# Reading an antibody interface on a KOW domain

The binder covers a patch of short strands and loops on an arthropod KOW domain-containing protein, where exposed backbone and a few nonpolar side chains lie beside charged ones. It is an antibody Fv with a heavy chain (HC) and a light chain (LC), each numbered sequentially. Structures and binding changes alike are computed, not measured, and reflect how a prediction model judges each mutant's interface.

Target sequence: MKRNPLVTSSRRKNRKRHFSAPSHIRRRLMSAPLSKELRQKYNVKTMPVRKDDEVQVVRGHYKGQAVGKVIQVYRKKFIIYIERIQREKANGASVYVGIHPSKVCTIHLI

Starting Fv: VH: DVQLQESGPGLVKPSQSLSLTCSVTGYSITSGYNDSWIRQFPGNKLEWMGYIYYSGFTYFNPSLKSRFSITRDTSKNQFFLKLNSVTTEDTATYYCTRGKGSSTELLFWGQGTSVTVSS VL: DIQLTQTTSSLSASLGDRVTISCRASQDVNNYLNWYQQKPDGTVKLLIYYASKLASGVPSRFTASGSGRDYSLAISNLEQEDIATYFCQQGWSNPWTFGGGTKLEIK

Predicted starting complex, target first:
Amino acid sequence: MKRNPLVTSSRRKNRKRHFSAPSHIRRRLMSAPLSKELRQKYNVKTMPVRKDDEVQVVRGHYKGQAVGKVIQVYRKKFIIYIERIQREKANGASVYVGIHPSKVCTIHLI
Amino acid sequence: DVQLQESGPGLVKPSQSLSLTCSVTGYSITSGYNDSWIRQFPGNKLEWMGYIYYSGFTYFNPSLKSRFSITRDTSKNQFFLKLNSVTTEDTATYYCTRGKGSSTELLFWGQGTSVTVSS
Amino acid sequence: DIQLTQTTSSLSASLGDRVTISCRASQDVNNYLNWYQQKPDGTVKLLIYYASKLASGVPSRFTASGSGRDYSLAISNLEQEDIATYFCQQGWSNPWTFGGGTKLEIK
């Protein structure tokens, strides 16, 4: 039984709402933690990731890479592309690896 | 013109700590950078020891384990190497360097300072 | 760690020649490969970054190419000032590493 009539129990409607979220909601979902220095300077814990911000990968397969510049923010897929975070395709070409912002720490804001 | 200059003792005894200073002139820090220590052993082999990024972030070569650290004094435009528990294998010429932002090339180099570890 | 191998440790050539110095990585470095010149007095200068881009103030007779694991530096129209040791360095994976160097002499 639905306890709150102002919310939907439809799985289809909940999925549609998530992927159709307004841009200000998508920006929050695309946020990354700030370094200690930046948190002190700006007095916030996280900020939306933007192109040309410098980030460090702190979790996942690519953890331990040096600082990389954000090349592109791809909000539809909830990923960012980071300079030097690439893989080689079978044909020898390099392609960027999509990284979720929750796996990075922003260390320089543009 | 950006210039980097290493300074410190040229002779250190085994088991003591090596401390070096890199003094930087000729630039403003507003665009982001990374500052590294590089050493060159007798026989010309180069080893990257680690860096400190403009934000204060550091990364140190695992080969140095916990013996190595980089600190800085931004008011004096200086950064420092400390290497603990030195042995004769730490005898080298030490360079400080600067790279641009998140780039991996070592754009500016100091002239190097020779350090000998000997009793 | 990624090993960089410069198989030629020493190279002798005449003024005006073209020489090529090779660098092979133990795994793909995806163009994050840089080249440096170390003069006999110990001074070091960046020549090439990102596999093929010429650093500011470097003469155009220096060129470089490569991809994946295999990279090269070419010096055309050799001059006396090109007497130096040349190092490759990868910036793909921590720790950053250098090749063993190639010493160039003019005969």

At the outset, CDR-H2 lies over target V67, I107 and H108, CDR-H3 reaches target E54 and R84, and the LC meets target E83, R84 and Q86. Each mutant is built on the current lead, initially this Fv, and compared with it.

## CDR-H2 and the surface around target R84

Problem: What does HC Y51M + HC F57H, both in CDR-H2, do to binding?

Solution: Predicted affinity is lower, and the pair is dropped. HC Y51 hydrogen-bonds to the backbone of target V67, while HC F57 rests against target Q56, V67 and I107. Methionine lacks the hydroxyl and histidine is more polar than phenylalanine, so either could matter. The mutant's pose is too uncertain to show new contacts.

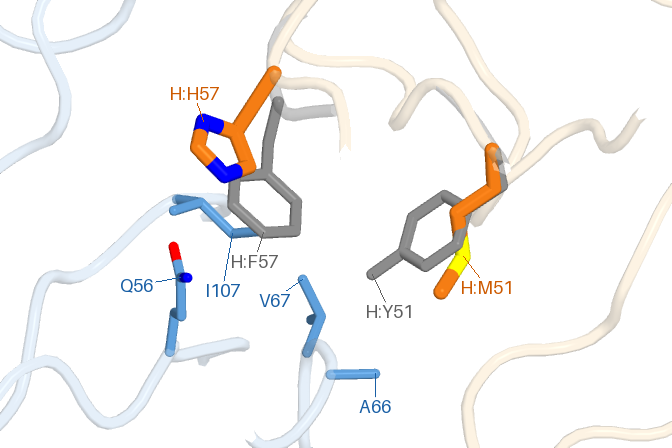
HC Y51M + HC F57H overlaid on the earlier pose near target Q56, A66, V67 and I107, with old side chains gray, new ones orange and target residues blue. The close-ups each come from a single predicted structure, whose polar contacts are dashed; the text follows the consensus of the predictions, so the two can differ.

Problem: How does HC Y51M + HC S102F + LC Y50F fare?

Solution: It is predicted to diminish binding, and the starting Fv stays. In CDR-H3, HC S102 sits against target V67 and G68, its backbone hydrogen-bonding to target E54 and R84. A phenyl ring may crowd that spot. However, HC Y51 also loses its hydroxyl, as does LC Y50, which only grazes target Q86, and no reliable pose separates these effects.

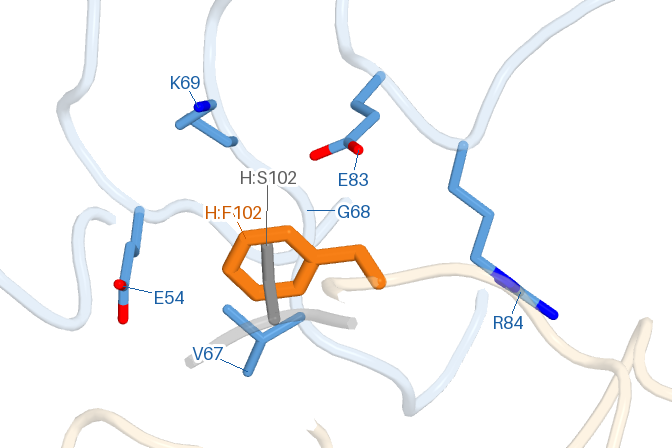
HC S102F with target E54, V67, G68, E83 and R84.

Problem: What follows from LC Y32V in CDR-L1?

Solution: The substitution is predicted to be beneficial and gives the new current lead. The tyrosine packs on target E83 and R84 and hydrogen-bonds to Q86 and the R84 backbone; valine keeps only the R84 packing. Elsewhere, LC Y50 now lies against target R84, LC W92 forms a backbone-to-backbone hydrogen bond with target A66, and LC S93 bonds to the target G64 backbone. The smaller side chain probably lets neighboring loops settle closer, outweighing its own lost bonds.

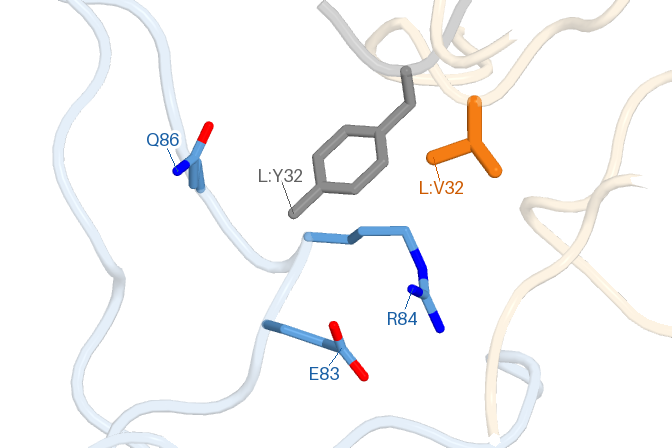
LC Y32V with target E83, R84 and Q86.

## The CDR3 loops and the aromatic side chains

Problem: What happens with HC G101V + LC N94D, one in each CDR3?

Solution: The mutant is far less likely to bind, by the model, and is set aside without a trustworthy pose. HC G101 only brushes target E54, but a branched side chain could distort the loop beside HC S102. LC N94 pairs its backbone with target G64. Aspartate could keep that bond in principle, though its charge may be costly to bury.

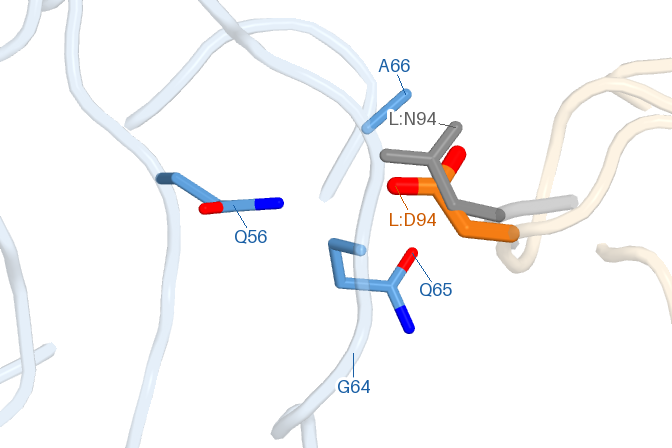
LC N94D overlaid on the earlier pose, with target Q56, G64, Q65 and A66.

Problem: How does the interface respond to HC Y53L + HC F57Y + LC V32Y?

Solution: Predicted affinity is much lower, so the current lead stands. HC Y53 and HC F57 both cover target V67 and I107; here one loses its ring and the other gains a hydroxyl. LC V32Y also reverses the earlier helpful substitution beside target R84. The pose is unresolved, and all three may contribute.

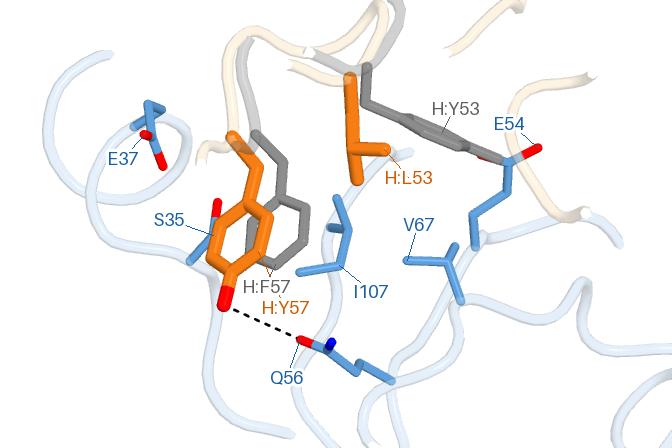
HC Y53L + HC F57Y with target E54, Q56, V67 and I107.

Problem: What does HC Y53N do on its own?

Solution: It is predicted to be strongly deleterious and is discarded. No dependable pose emerges, but a lone substitution makes the source clear. Small, polar asparagine presumably cannot cover nonpolar target V67 and I107 as the broad tyrosine ring does.

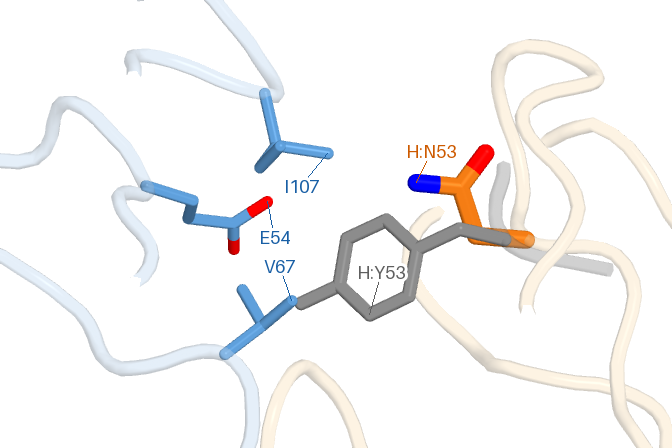
HC Y53N overlaid on the earlier pose, with target E54, V67 and I107.

Problem: What is the effect of HC Y54G + HC T58A + LC Y50F?

Solution: This combination is predicted to diminish binding and is not kept. HC position 54 loses its packing on target H108, and HC position 58 its faint contact with target E37. LC F50 still meets target R84 but cannot hydrogen-bond to Q86. HC Y51, HC Y59 and LC N94 gain contacts with target Q65, while HC S55 loses its packing on target H108 and LC W92 loses its hold on target Q65 and A66. The rearrangement seems a poor trade.

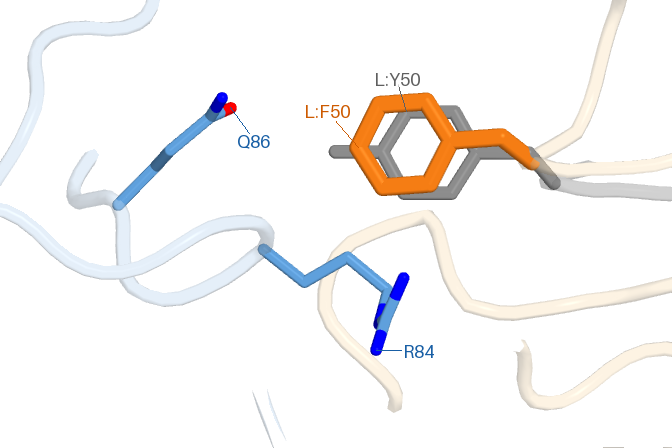
LC Y50F with target R84 and Q86.

## CDR-L3 and the rim of the site

Problem: Where does HC Y54S + LC N94L + LC W96F leave the design?

Solution: Predicted affinity is higher, and all three substitutions enter the current lead. In CDR-L3, LC L94 keeps the backbone bond to target G64 and adds packing on target A66, which LC F96 touches as tryptophan did. HC S54 only skims target H108, and packing of HC S55 on H108 and HC F57 on target V67 disappears. Better nonpolar cover of A66 is a plausible cause, though no substitution is isolated.

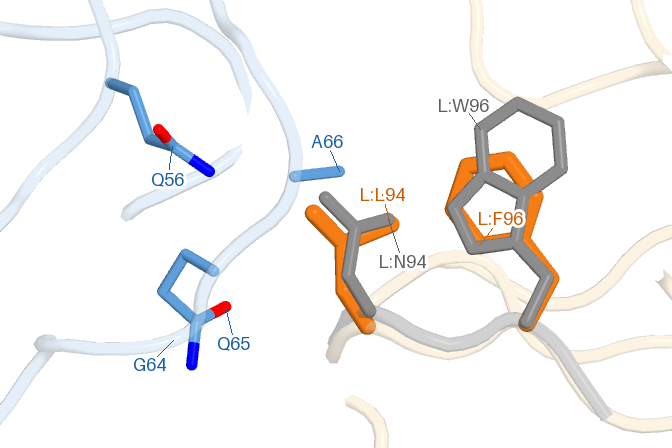
LC N94L + LC W96F with target Q56, G64, Q65 and A66.

Problem: What comes of LC N30L + LC W92F?

Solution: By the model, this mutant is less likely to bind, and it goes no further. LC W92 spans target Y62, Q65 and I85; the smaller phenylalanine keeps only the Q65 packing and the backbone bond to target A66. LC L30 lightly touches target R84 and Q86, where asparagine had no stable contact. LC D28 also approaches target E88, so like-charge repulsion may add to the cost of the smaller ring.

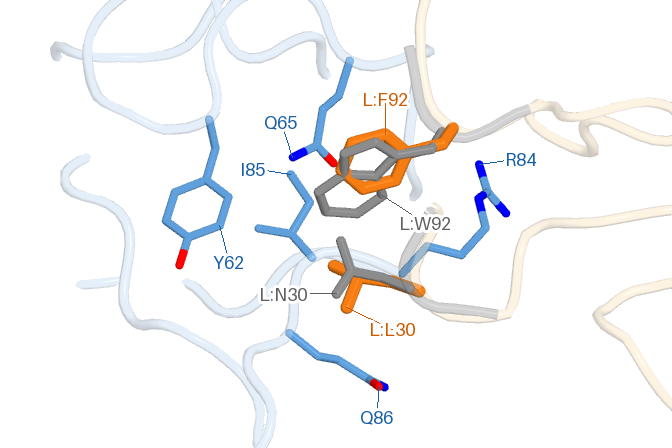
LC N30L + LC W92F with target Y62, Q65, R84, I85 and Q86.

Problem: How does HC F57V + LC N30Y + LC Y50Q compare?

Solution: It is predicted to diminish binding sharply, leaving the current lead unchanged. Two packing rings go at once: HC F57 from target I107 and LC Y50 from target R84. LC position 30, with no lasting contact before, gains bulk. Lost ring packing is a reasonable guess, but the pose is too doubtful to confirm it.

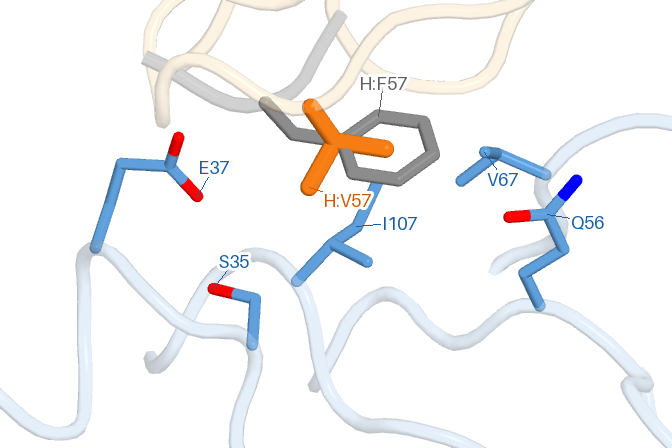
HC F57V with target Q56, V67 and I107.

Problem: What does the model make of HC Y53I + LC N30V?

Solution: Predicted affinity falls steeply, with no credible pose, and the pair is rejected. LC N30 has no steady partner, whereas HC Y53 covers target V67 and I107. Leucine, asparagine and isoleucine at HC position 53 all accompany large predicted losses, suggesting that the flat ring matters beyond simple hydrophobicity.

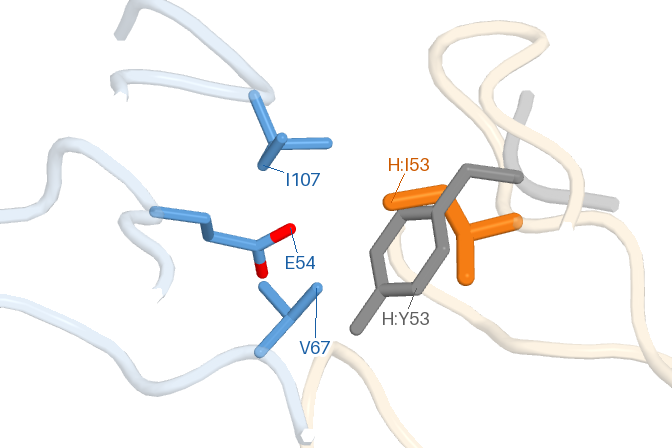
HC Y53I with target E54, V67 and I107.

## Around target A66, V67 and G68

Problem: What results from HC S102E + LC L94E?

Solution: The pair is predicted to be highly deleterious and is left behind. HC S102 now packs on target E54, V67 and G68 and hydrogen-bonds to target E83, besides making its backbone bonds. Glutamate would bring bulk and negative charge between acidic residues, while LC E94 would put charge against target A66. Both explanations are inferences, since the pose is undetermined.

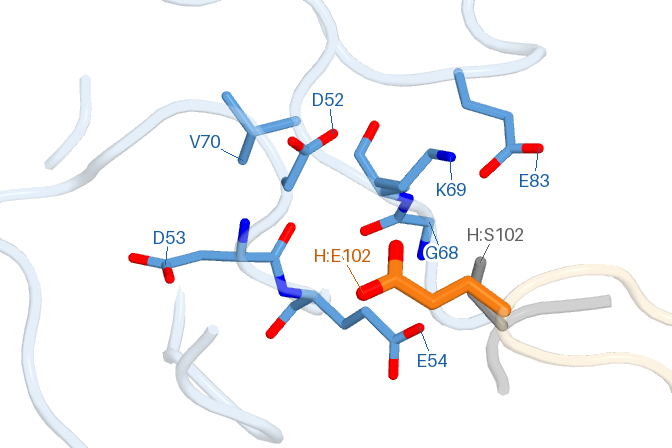
HC S102E overlaid on the earlier pose, with target D52, D53, E54, G68, K69 and E83.

Problem: How does LC F96E alone affect binding?

Solution: The mutant is much less likely to bind, by the model, which cannot place it reliably; phenylalanine stays. LC F96 lies against the methyl group of target A66. A carboxylate there would probably shed water without finding a compensating partner. This position also typically meets the HC, so pairing of the chains might suffer.

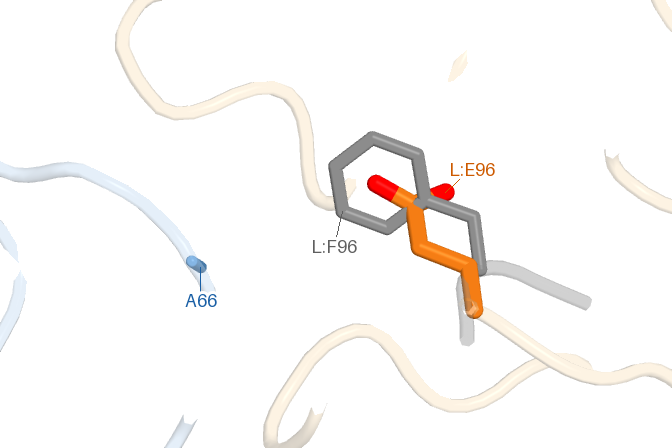
LC F96E with target A66.

Problem: What about HC Y51F + LC N30A + LC F96M?

Solution: Predicted affinity is lower, and the current lead holds. HC position 51 grazes target V67 with either ring, and LC position 30 has no consistent contact either way. The visible difference is that LC M96 loses the packing on target A66. That may reflect a preference for a rigid ring, although the other substitutions cannot be excluded.

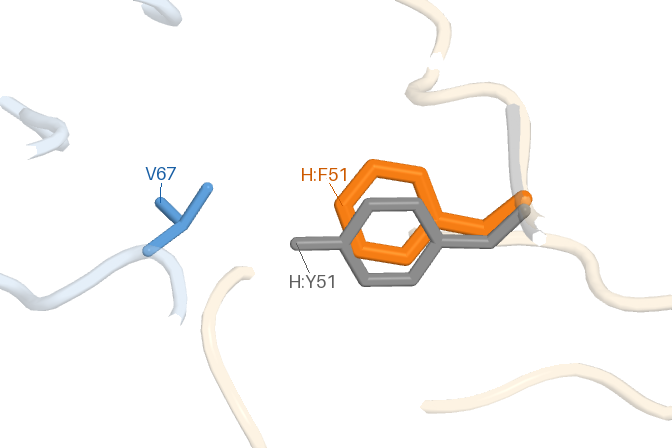
HC Y51F with target V67.

Problem: What does HC Y51V + HC S102H bring?

Solution: A large drop in binding is predicted, so neither is adopted. HC Y51 has only marginal contact with target V67, but HC S102 fits closely against target E54, V67 and G68. Histidine may be too large there, as phenylalanine and glutamate may be. No firm pose is available to check this.

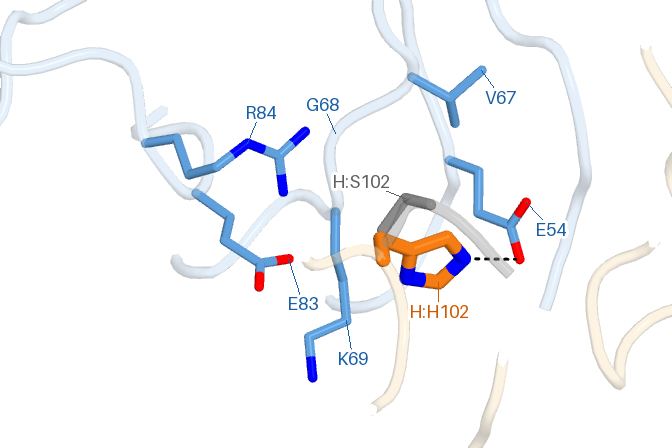
HC S102H with target E54, V67, G68, E83 and R84.

Problem: How does HC S55V + HC S102H + LC S93T turn out?

Solution: It is predicted to be severely deleterious and is not carried forward. Besides the possible crowding at HC position 102, valine removes the hydroxyl of HC S55, which hydrogen-bonds to the target I107 backbone. LC S93 only brushes target G64 and Q65. With the pose uncertain, the individual effects remain unknown.

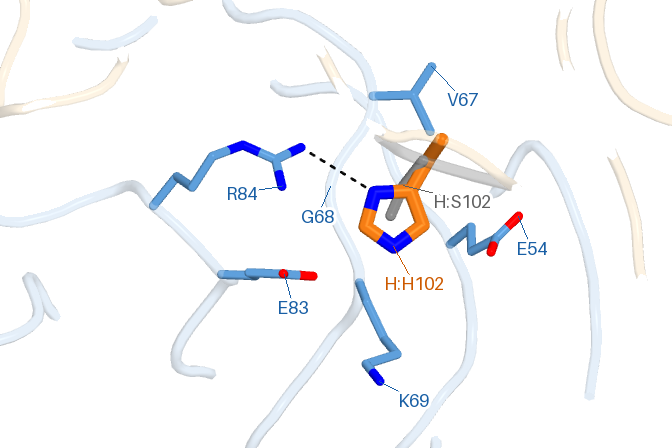
HC S102H with target E54, G68, K69, E83 and R84.

Problem: What is the effect of LC S93T + LC P95H in CDR-L3?

Solution: The pair is predicted to boost binding and becomes the current lead. LC T93 packs on target G64, which serine only brushed, and HC Y53 gains contact with target H108. Neither proline nor histidine at LC position 95 touches the target steadily. Threonine's extra methyl may improve the fit, or removing proline may reshape the loop.

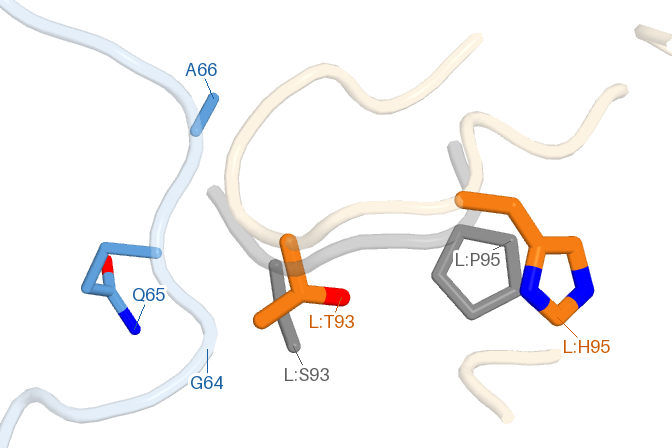
LC S93T + LC P95H with target G64, Q65 and A66.

## What this target wants from a binder

The best design carries HC Y54S + LC Y32V + LC S93T + LC N94L + LC P95H + LC W96F. Its predicted affinity is far higher than that of the starting Fv, and its modelled interface is moderately confident.

Final Fv: VH: DVQLQESGPGLVKPSQSLSLTCSVTGYSITSGYNDSWIRQFPGNKLEWMGYIYSSGFTYFNPSLKSRFSITRDTSKNQFFLKLNSVTTEDTATYYCTRGKGSSTELLFWGQGTSVTVSS VL: DIQLTQTTSSLSASLGDRVTISCRASQDVNNVLNWYQQKPDGTVKLLIYYASKLASGVPSRFTASGSGRDYSLAISNLEQEDIATYFCQQGWTLHFTFGGGTKLEIK

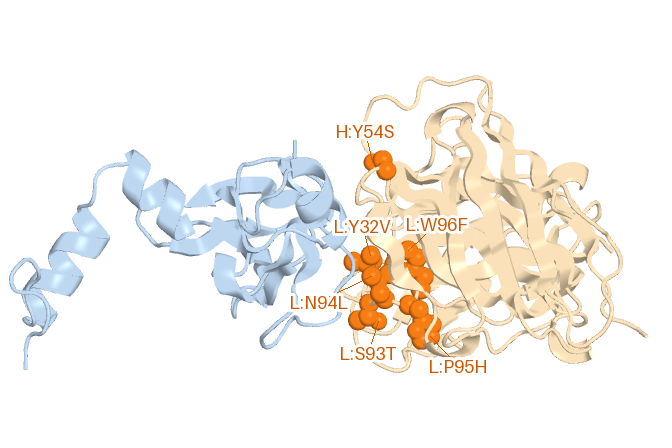
The whole final complex, with the target pale blue, the binder pale orange and side chains that differ from the start as orange spheres.

The predictions favor aromatic cover of target V67 and I107, chiefly from HC Y53, with HC F57 alongside and HC S55 bonding to the I107 backbone. They appear to favor a small, polar residue at HC position 102, next to target E54, G68 and E83, although serine is never replaced alone. Target R84 is flanked by HC T104, LC Y50 and LC V32, where compact valine is preferred to tyrosine.

Along target Y62 to A66, the predictions favor backbone hydrogen bonds from CDR-L3 combined with packing: a broad ring at LC W92, threonine at LC position 93, and nonpolar LC L94 and F96 over A66. They argue against losing the HC Y53 ring, enlarging HC S102 or placing acidic side chains beside target A66.